# Mutating a minibinder against a bacterial cupin

The target is a bacterial cupin.

Target sequence: MIGPPLEPFPDDRAGEKGIDASRERLRAAGVEPHAWSNAAGDPYAAHQHVTTKLLICAAGSITFFVGPDEQPVELMAGDGFVLPAGTWHAALVGPEGCTCLEGHR

Starting binder: SEAEIRRQLEDLEARVESHPEIPPAQKRRILRVIEMLADSIPENPRRVRRRIEALERNLDAGPAEANEDRADRV

Predicted structure:
């Protein structure tokens, strides 16, 4: 398993858990955060969007499958990344569920 | 032991492959997650055990609901 092919979240606060900390990190990165929670094992079909997404997993875990090769990128609480505009991705929510926060720019 | 963890993962892999209700794309992605867990056994076997147990609970509960109306938020 290789490390993430994606741009890491642009701060030095990796590992800080919880919604409040994650919200602050997104705002400090210049985006307005939106929180969502998903049930364990929820699948998300592959898609792409025209904006760049900044995302932090605040609790639980989620795996993204990025690009046409579906490169797996696992996020646990406190992990985040930058998903560039136009990047194909799908996801599978971890066995414990997840709460994530995201913003677009 | 690592051997016990690998056997648990192999059993879990077989359960997913033969599961009558999981769509093929979802099976492929779950199997990829199992592969990632196997690769991490040397570094973090306790985490792998916890994730196996959580996956087993999820499979034991069965597929709960279609989540098509949530696909556009990720």
């Amino acid at each position: 398993m290789i490390g993430p092919p994606l741009e890491p979240f642009p701060d030095d606060r990796a590992g800080e858990k919880g919604i409040d900390a994650s919200r602050e990190r997104l705002r400090a990165a210049g985006v307005e955060p939106h929180a969502w929670s998903n049930a364990a094992g929820d699948p998300y079909a592959a898609h792409q969007h025209v904006t760049t997404k900044l995302l932090i997993c605040a609790a639980g875990s989620i795996t993204f499958f990025v690009g046409p090769d579906e490169q797996p990128v696992e996020l646990m609480a406190g992990d985040g990344f930058v998903l560039p505009a136009g990047t194909w991705h799908a996801a599978l929510v971890g066995p414990e569920g997840c709460t994530c926060l995201e913003g677009h720019r | 032991s690592e051997a016990e963890i690998r056997r648990q993962l192999e059993d879990l892999e077989a359960r997913v492959e033969s599961h009558p209700e999981i769509p093929p794309a979802q099976k492929r992605r779950i199997l990829r997650v199992i592969e990632m867990l196997a690769d991490s056994i040397p570094e973090n076997p306790r985490r792998v055990r916890r994730r196996i147990e959580a996956l087993e609970r999820n499979l034991d509960a069965g597929p709960a609901e279609a989540n098509e109306d949530r696909a556009d938020r990720v």

All structures and outcomes here are computed predictions, not laboratory measurements.

## R51Q

Arg51, in the binder's third helix, forms salt bridges with the target's Glu74 and Glu96, hydrogen-bonds to Ser61 and rests against Pro95. Changing it to glutamine is expected to help greatly, and this variant becomes the template, the design on which further mutations are made.

Gln51 hydrogen-bonds to the backbone of target Val93 and lies against Gly94 and Pro95. Binder Arg47 takes over the bond to target Ser61, and binder Val33 meets target Leu92. The shorter, neutral amide probably fits this stretch of backbone better, leaving the acidic patch to the neighbouring arginine.

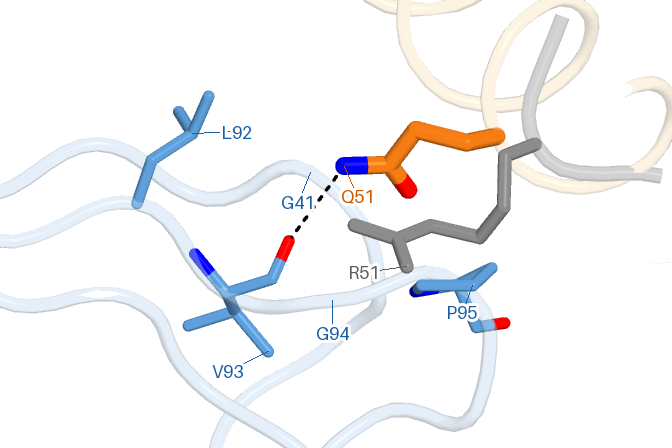
R51Q beside target Val93, Gly94 and Pro95, with the old binder laid onto the new pose, the old side chain gray, the new one orange and target residues blue. Each close-up shows one of several predicted models, with close polar atoms joined by dashes; the description keeps to bonds found in a majority of the models.

## R29W/R32L/D39E/A66E

In the binder's second helix, Arg29 pairs with target Glu70 and touches Phe65 and Ala90, Arg32 lies against target Phe65 and Pro72, and Asp39 has no stable partner. Binder Ala66, in the fourth helix, touches target Tyr44 and Ala45. Together, the mutations are expected to hurt badly.

The variant cannot be placed reliably on the target, so its contacts are unknown. Losing the Arg29 salt bridge or forcing a charge into the place of Ala66 could be responsible.

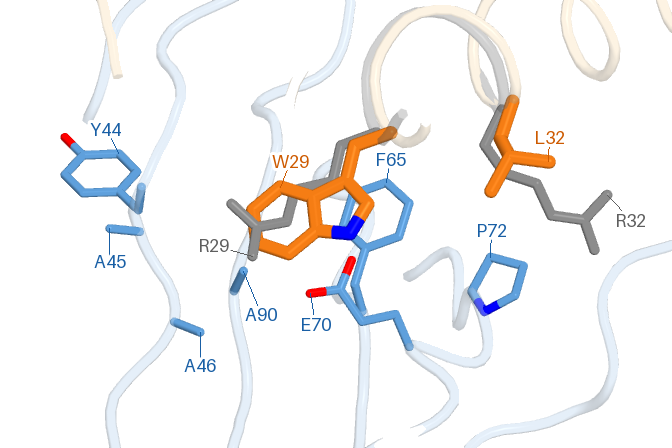
R29W and R32L near target Phe65, Glu70 and Pro72, with the variant laid onto the earlier design's pose.

## R29E/V74Y

Binder Arg29 pairs with target Glu70. Val74, the binder's last residue, nestles against the target's Trp36, Tyr44 and Phe64 while its backbone hydrogen-bonds to His47, Lys53 and His89. This pair of mutations is expected to hurt severely.

No dependable pose emerges. Glutamate may repel target Glu70, and tyrosine may be too large for the pocket holding the binder's end, but the effects cannot be separated.

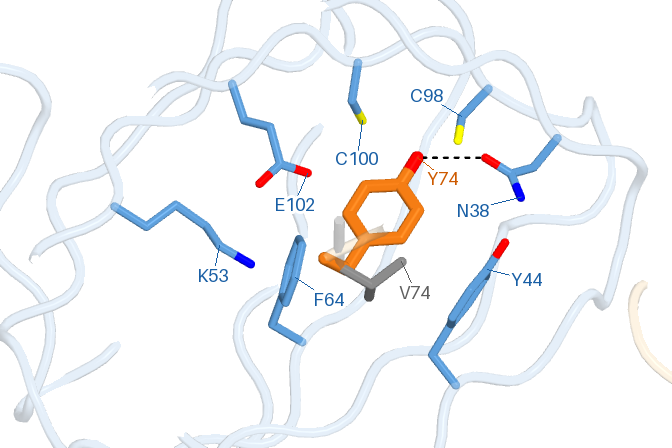
V74Y among target Tyr44, Lys53, Phe64 and Glu102.

## Q26K/V33L/R57M/R73K

On the binder, Gln26 touches target Pro43, Val33 touches target Leu92, and Arg57 makes no lasting contact. Binder Arg73 leans on target Trp36 and also bonds to it through the backbone. The combination is expected to hurt a great deal.

Lys26 and Leu33 keep the same partners, and Met57 stays free. Lys73 retains the backbone bond but no longer lies against the tryptophan. Binder Gln51 and Asn58 also lose their bonds to the target backbone, so the damage may be spread over several sites.

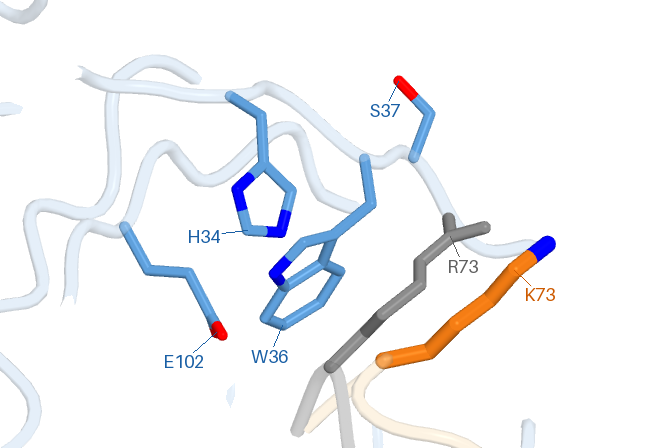
R73K near target His34, Trp36 and Glu102.

## L55Y/D72Y

Binder Leu55 only grazes the target's Gly41 and Leu92, and Asp72, in the binder's tail, is similarly marginal at target His47 and Glu102. Tyrosines at both positions are expected to hurt substantially.

Tyr55 reaches target Pro95, Tyr72 brushes target His49, and the binder shifts. Some new contacts form, but binder Arg47 loses target Ser61 and binder Arg29 leaves target Ala90. The added bulk plausibly pushes the binder into a poorer position.

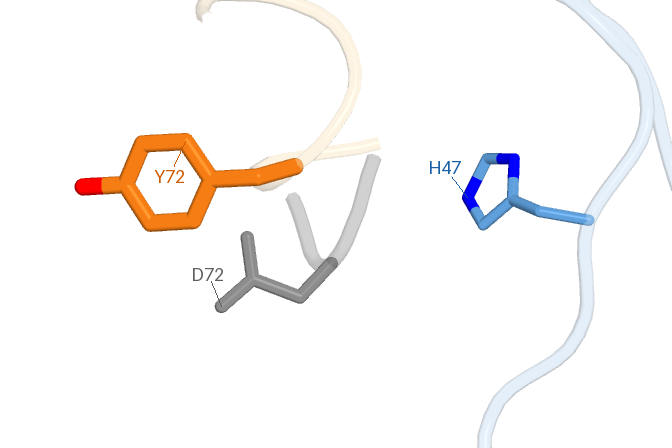
D72Y beside target His47.

## A71R

Binder Ala71 sits against target His47 and hydrogen-bonds to it through the backbone. Arginine here is expected to make little difference, and the template stays.

Arg71 only skims the histidine, which suggests that the alanine's contacts are dispensable.

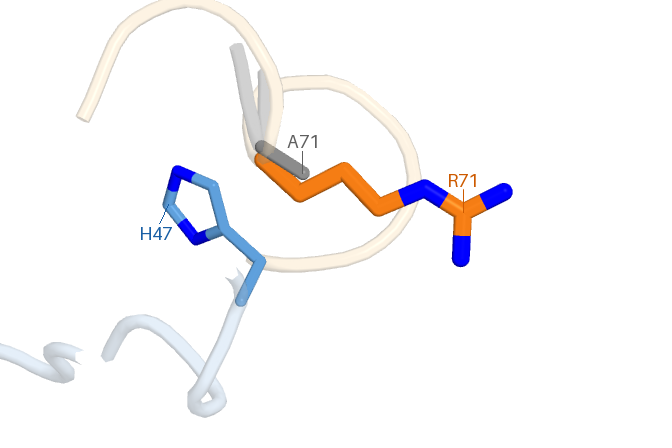
A71R beside target His47.

## D39I

Asp39, in the binder's second helix, has no consistent contact with the target. Isoleucine is expected neither to help nor to hurt, and is not adopted.

Ile39 finds no partner either, which probably explains why such different chemistry is tolerated.

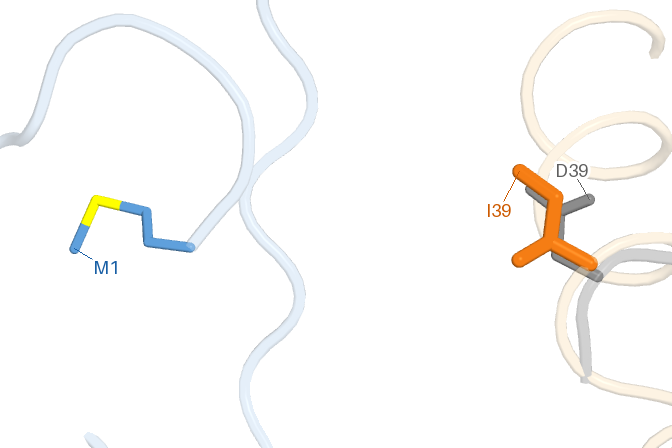
D39I with target Met1.

## R47T

Binder Arg47 forms salt bridges with the target's Glu74 and Glu96, hydrogen-bonds to Ser61, and lies along Met76 and Pro95. Shortening it to threonine is expected to hurt sharply.

Thr47 holds none of these contacts, and binder Gln51 loses its bond to target Val93. A new salt bridge from binder Arg50 to target Glu96 does not make up the loss. This acidic patch seems to need arginine's reach and positive charge at position 47.

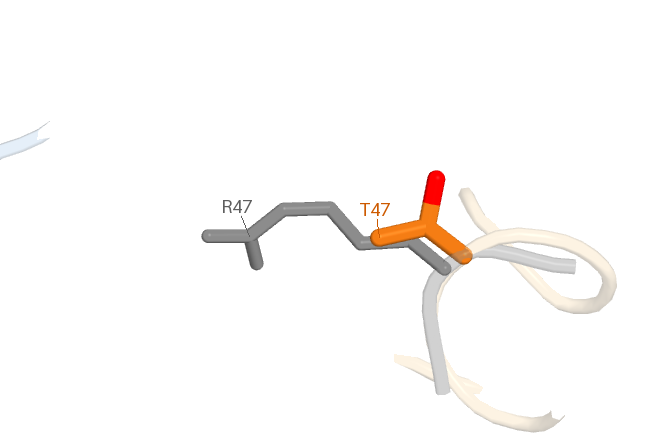
R47T with the old binder laid onto the new pose and no target residue close enough to draw.

## L55E

Leu55, a helical turn from Gln51 on the binder, lightly touches target Gly41 and Leu92. A glutamate in its place is expected to hurt greatly.

Glu55 just brushes target Gly41, while binder Gln51 loses its hold on target Val93 and Gly94. A charge is costly to shield from water, and here it may unsettle the neighbouring contacts. Even a residue with little direct contact can matter.

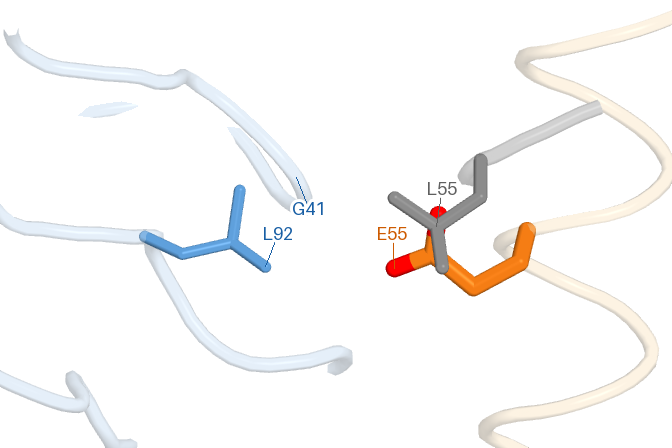
L55E near target Gly41 and Leu92.

## R47Y/A71L

Binder Arg47 engages the target's Ser61, Glu74 and Glu96, and binder Ala71 contacts target His47. The variant is expected to hurt heavily.

Tyr47 still lies against target Met76 and Pro95 and hydrogen-bonds to Glu74, but the salt bridges and the Ser61 bond are gone. Leu71 moves to target Tyr44. Since position 71 tolerates arginine and R47T alone is damaging, the loss of Arg47 is the likelier cause.

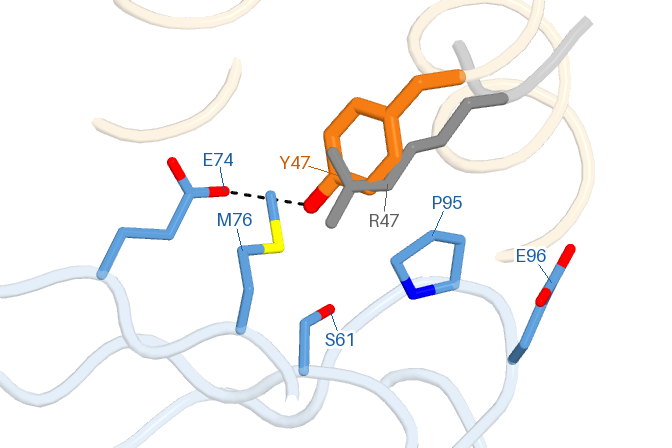
R47Y among target Ser61, Glu74, Met76, Pro95 and Glu96.

## R73N/V74A

At the binder's tip, Arg73 contacts target Trp36, and Val74 occupies the pocket lined by target Trp36, Tyr44 and Phe64. These mutations are expected to help, and both join R51Q in the template.

Asn73 touches target Trp36 and Tyr44 and hydrogen-bonds to the tyrosine. Ala74 gives up target Phe64 but keeps its backbone bonds to His47, Lys53 and His89. Smaller side chains may let the tail settle into better hydrogen-bonding geometry.

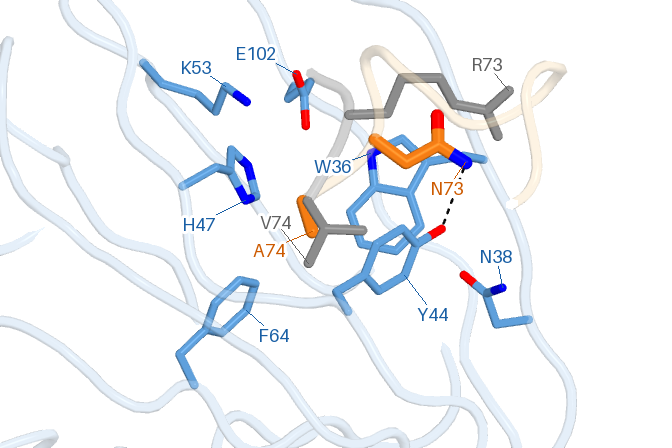
V74A and R73N among target Trp36, Tyr44, His47 and Lys53.

## R32Y/N58P

Binder Arg32 rests on target Phe65 and Pro72, while Asn58, in the binder's third helix, bonds to the backbone of target Gly41. Changing both is expected to hurt.

Tyr32 keeps the arginine's partners, but Pro58 has none, and binder Met36 slips off target Pro72. Proline cannot donate the lost hydrogen bond and tends to disrupt helices, making it the more plausible culprit, though it is not tested alone.

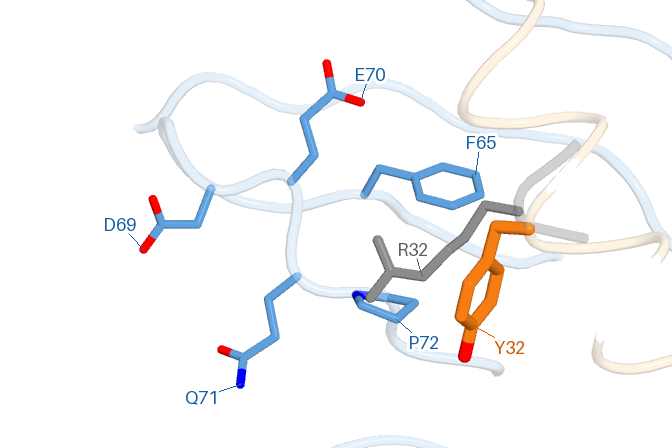
R32Y near target Phe65 and Pro72.

## A74V

Binder Ala74 touches the target's Trp36 and Tyr44, with its backbone bonded to His47, Lys53 and His89. Restoring the original valine is expected to hurt.

Val74 regains target Phe64 but loses the bonds to Lys53 and His89, and binder Asn73 parts from target Tyr44. This single mutation shows that alanine is favored when asparagine precedes it, apparently because seating the backbone matters more than extra hydrophobic contact.

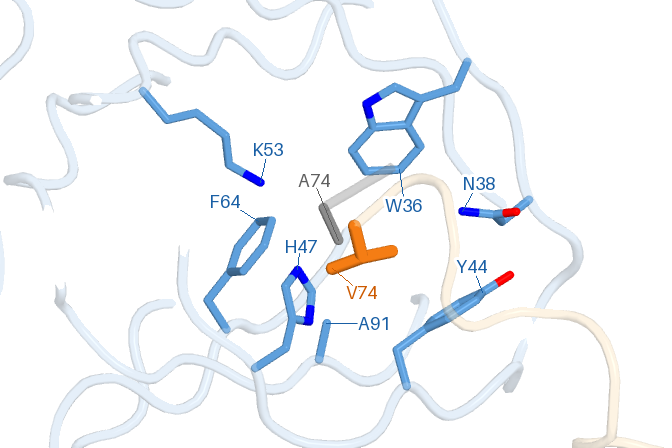
A74V among target Trp36, Tyr44, Lys53 and Phe64.

## R32Q/R47Q

Binder Arg32 lies on target Phe65 and Pro72, and binder Arg47 bridges to target Glu74 and Glu96. With glutamine at both, the change is expected to hurt severely.

The pose is too uncertain to read contacts from. Glutamine cannot form salt bridges, so the result fits the other Arg47 replacements, although R32Q may contribute.

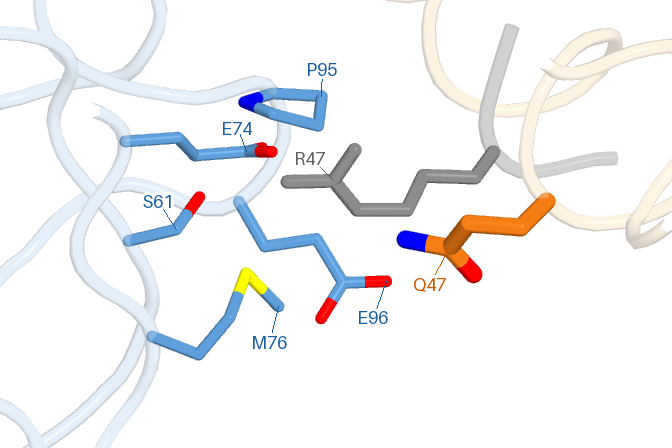
R47Q near target Ser61, Glu74 and Glu96.

## A64S/N73H

Binder Ala64 has no regular target partner, whereas binder Asn73 touches target Trp36 and hydrogen-bonds to Tyr44. The two mutations are expected to hurt.

Ser64 remains unengaged. His73 lies against both aromatic residues but lacks the hydrogen bond, which suggests that this bond is part of asparagine's value.

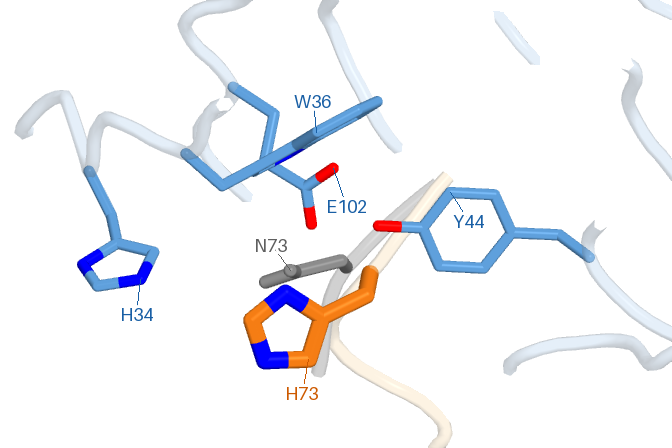
N73H beside target Trp36 and Tyr44.

## I22V/R32Y/M36R/E68A

The binder's loop residues Ile22 and Glu68 make no persistent target contact. Its Arg32 touches target Phe65 and Pro72, and its Met36 touches the same proline. This set is expected to help, and all four mutations enter the template.

Tyr32 preserves the packing and adds a hydrogen bond to target Glu74, which now forms a salt bridge with binder Arg36 instead of Arg47. Val22 and Ala68 stay out of contact. The new grip on Glu74 is the likely benefit, although no mutation is isolated. Tyr32 lacks this bond in R32Y/N58P, so its usefulness may depend on Arg36.

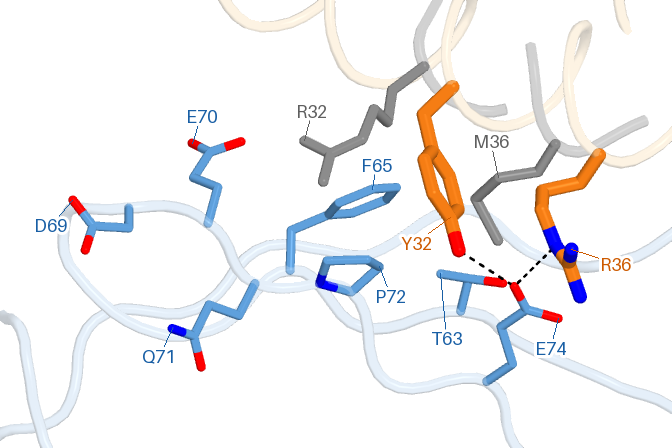
R32Y and M36R near target Phe65, Pro72 and Glu74.

## A71R on the updated template

In this template, binder Ala71 no longer contacts the target consistently. Arginine is expected to leave things about the same, and is not kept.

Arg71 is also unpartnered. Binder Ala66 loses target Pro43 and binder Ala74 loses its bond to target His49, so those contacts appear to count for little.

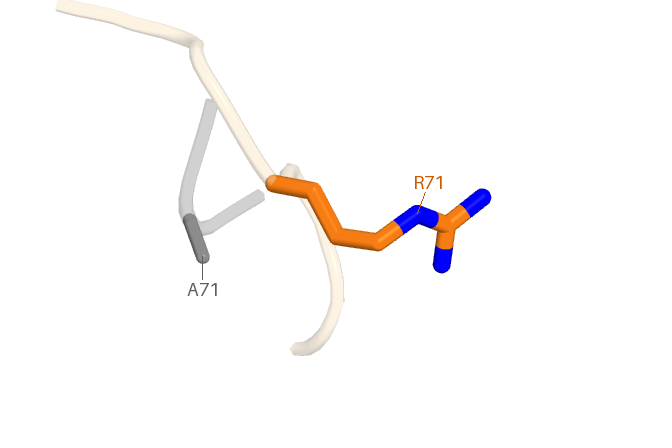
A71R, with no target residue near enough to draw.

## R70A

Binder Arg70 forms a salt bridge with target Asp42 and leans on Tyr44. Trimming it to alanine is expected to have no appreciable effect, so the template keeps arginine.

Ala70 loses both interactions, so the contacts do not explain the result. Perhaps holding a flexible arginine in place costs about as much as it returns.

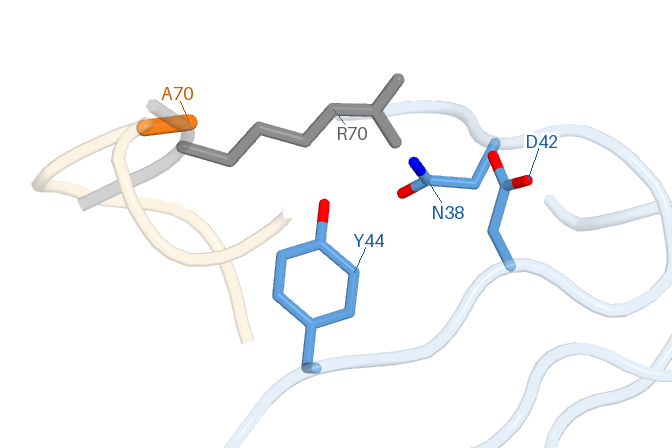
R70A near target Asn38, Asp42 and Tyr44.

## The final design and what the target wants

The best design carries I22V/R32Y/M36R/R51Q/E68A/R73N/V74A. It is predicted to be far better than the starting binder, and its interface is modelled with confidence.

Final binder: SEAEIRRQLEDLEARVESHPEVPPAQKRRILYVIERLADSIPENPRRVRRQIEALERNLDAGPAEANADRADNA

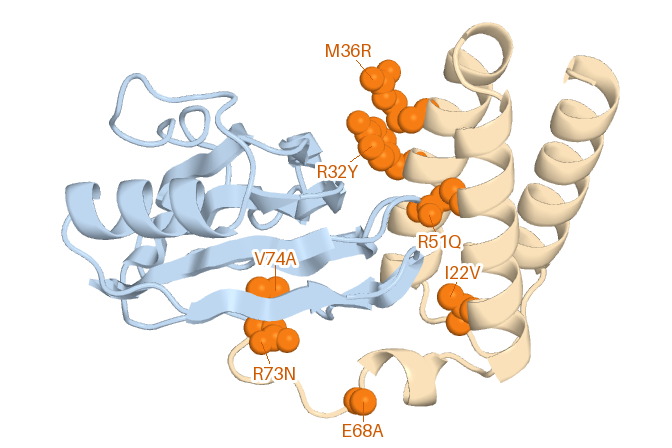
The final complex, with the target pale blue, the binder pale orange and side chains that differ from the start as orange spheres.

On the binder's third helix, the predictions favor a long, positive arginine at 47 for target Ser61 and Glu96, and a neutral glutamine at 51 for the backbone of target Val93. These have the strongest support from single mutations. Nearby, they favor keeping leucine at 55 and, less certainly, asparagine at 58.

On the second helix, they favor side chains that combine packing with a polar tip: Arg29 across target Phe65 to Glu70, and Tyr32 alongside Arg36 at target Glu74. This evidence comes only from combined mutations. In the tail, they favor asparagine at 73 to bond with target Tyr44, followed by a small alanine whose backbone can reach target His47, Lys53 and His89.

Binder positions 39, 70 and 71 tolerate the single changes tried. The predictions disfavor replacing Arg47, putting an acid at 55 or enlarging Ala74, and probably also removing Arg29, adding bulky rings at 55 and 72, or placing proline in the third helix.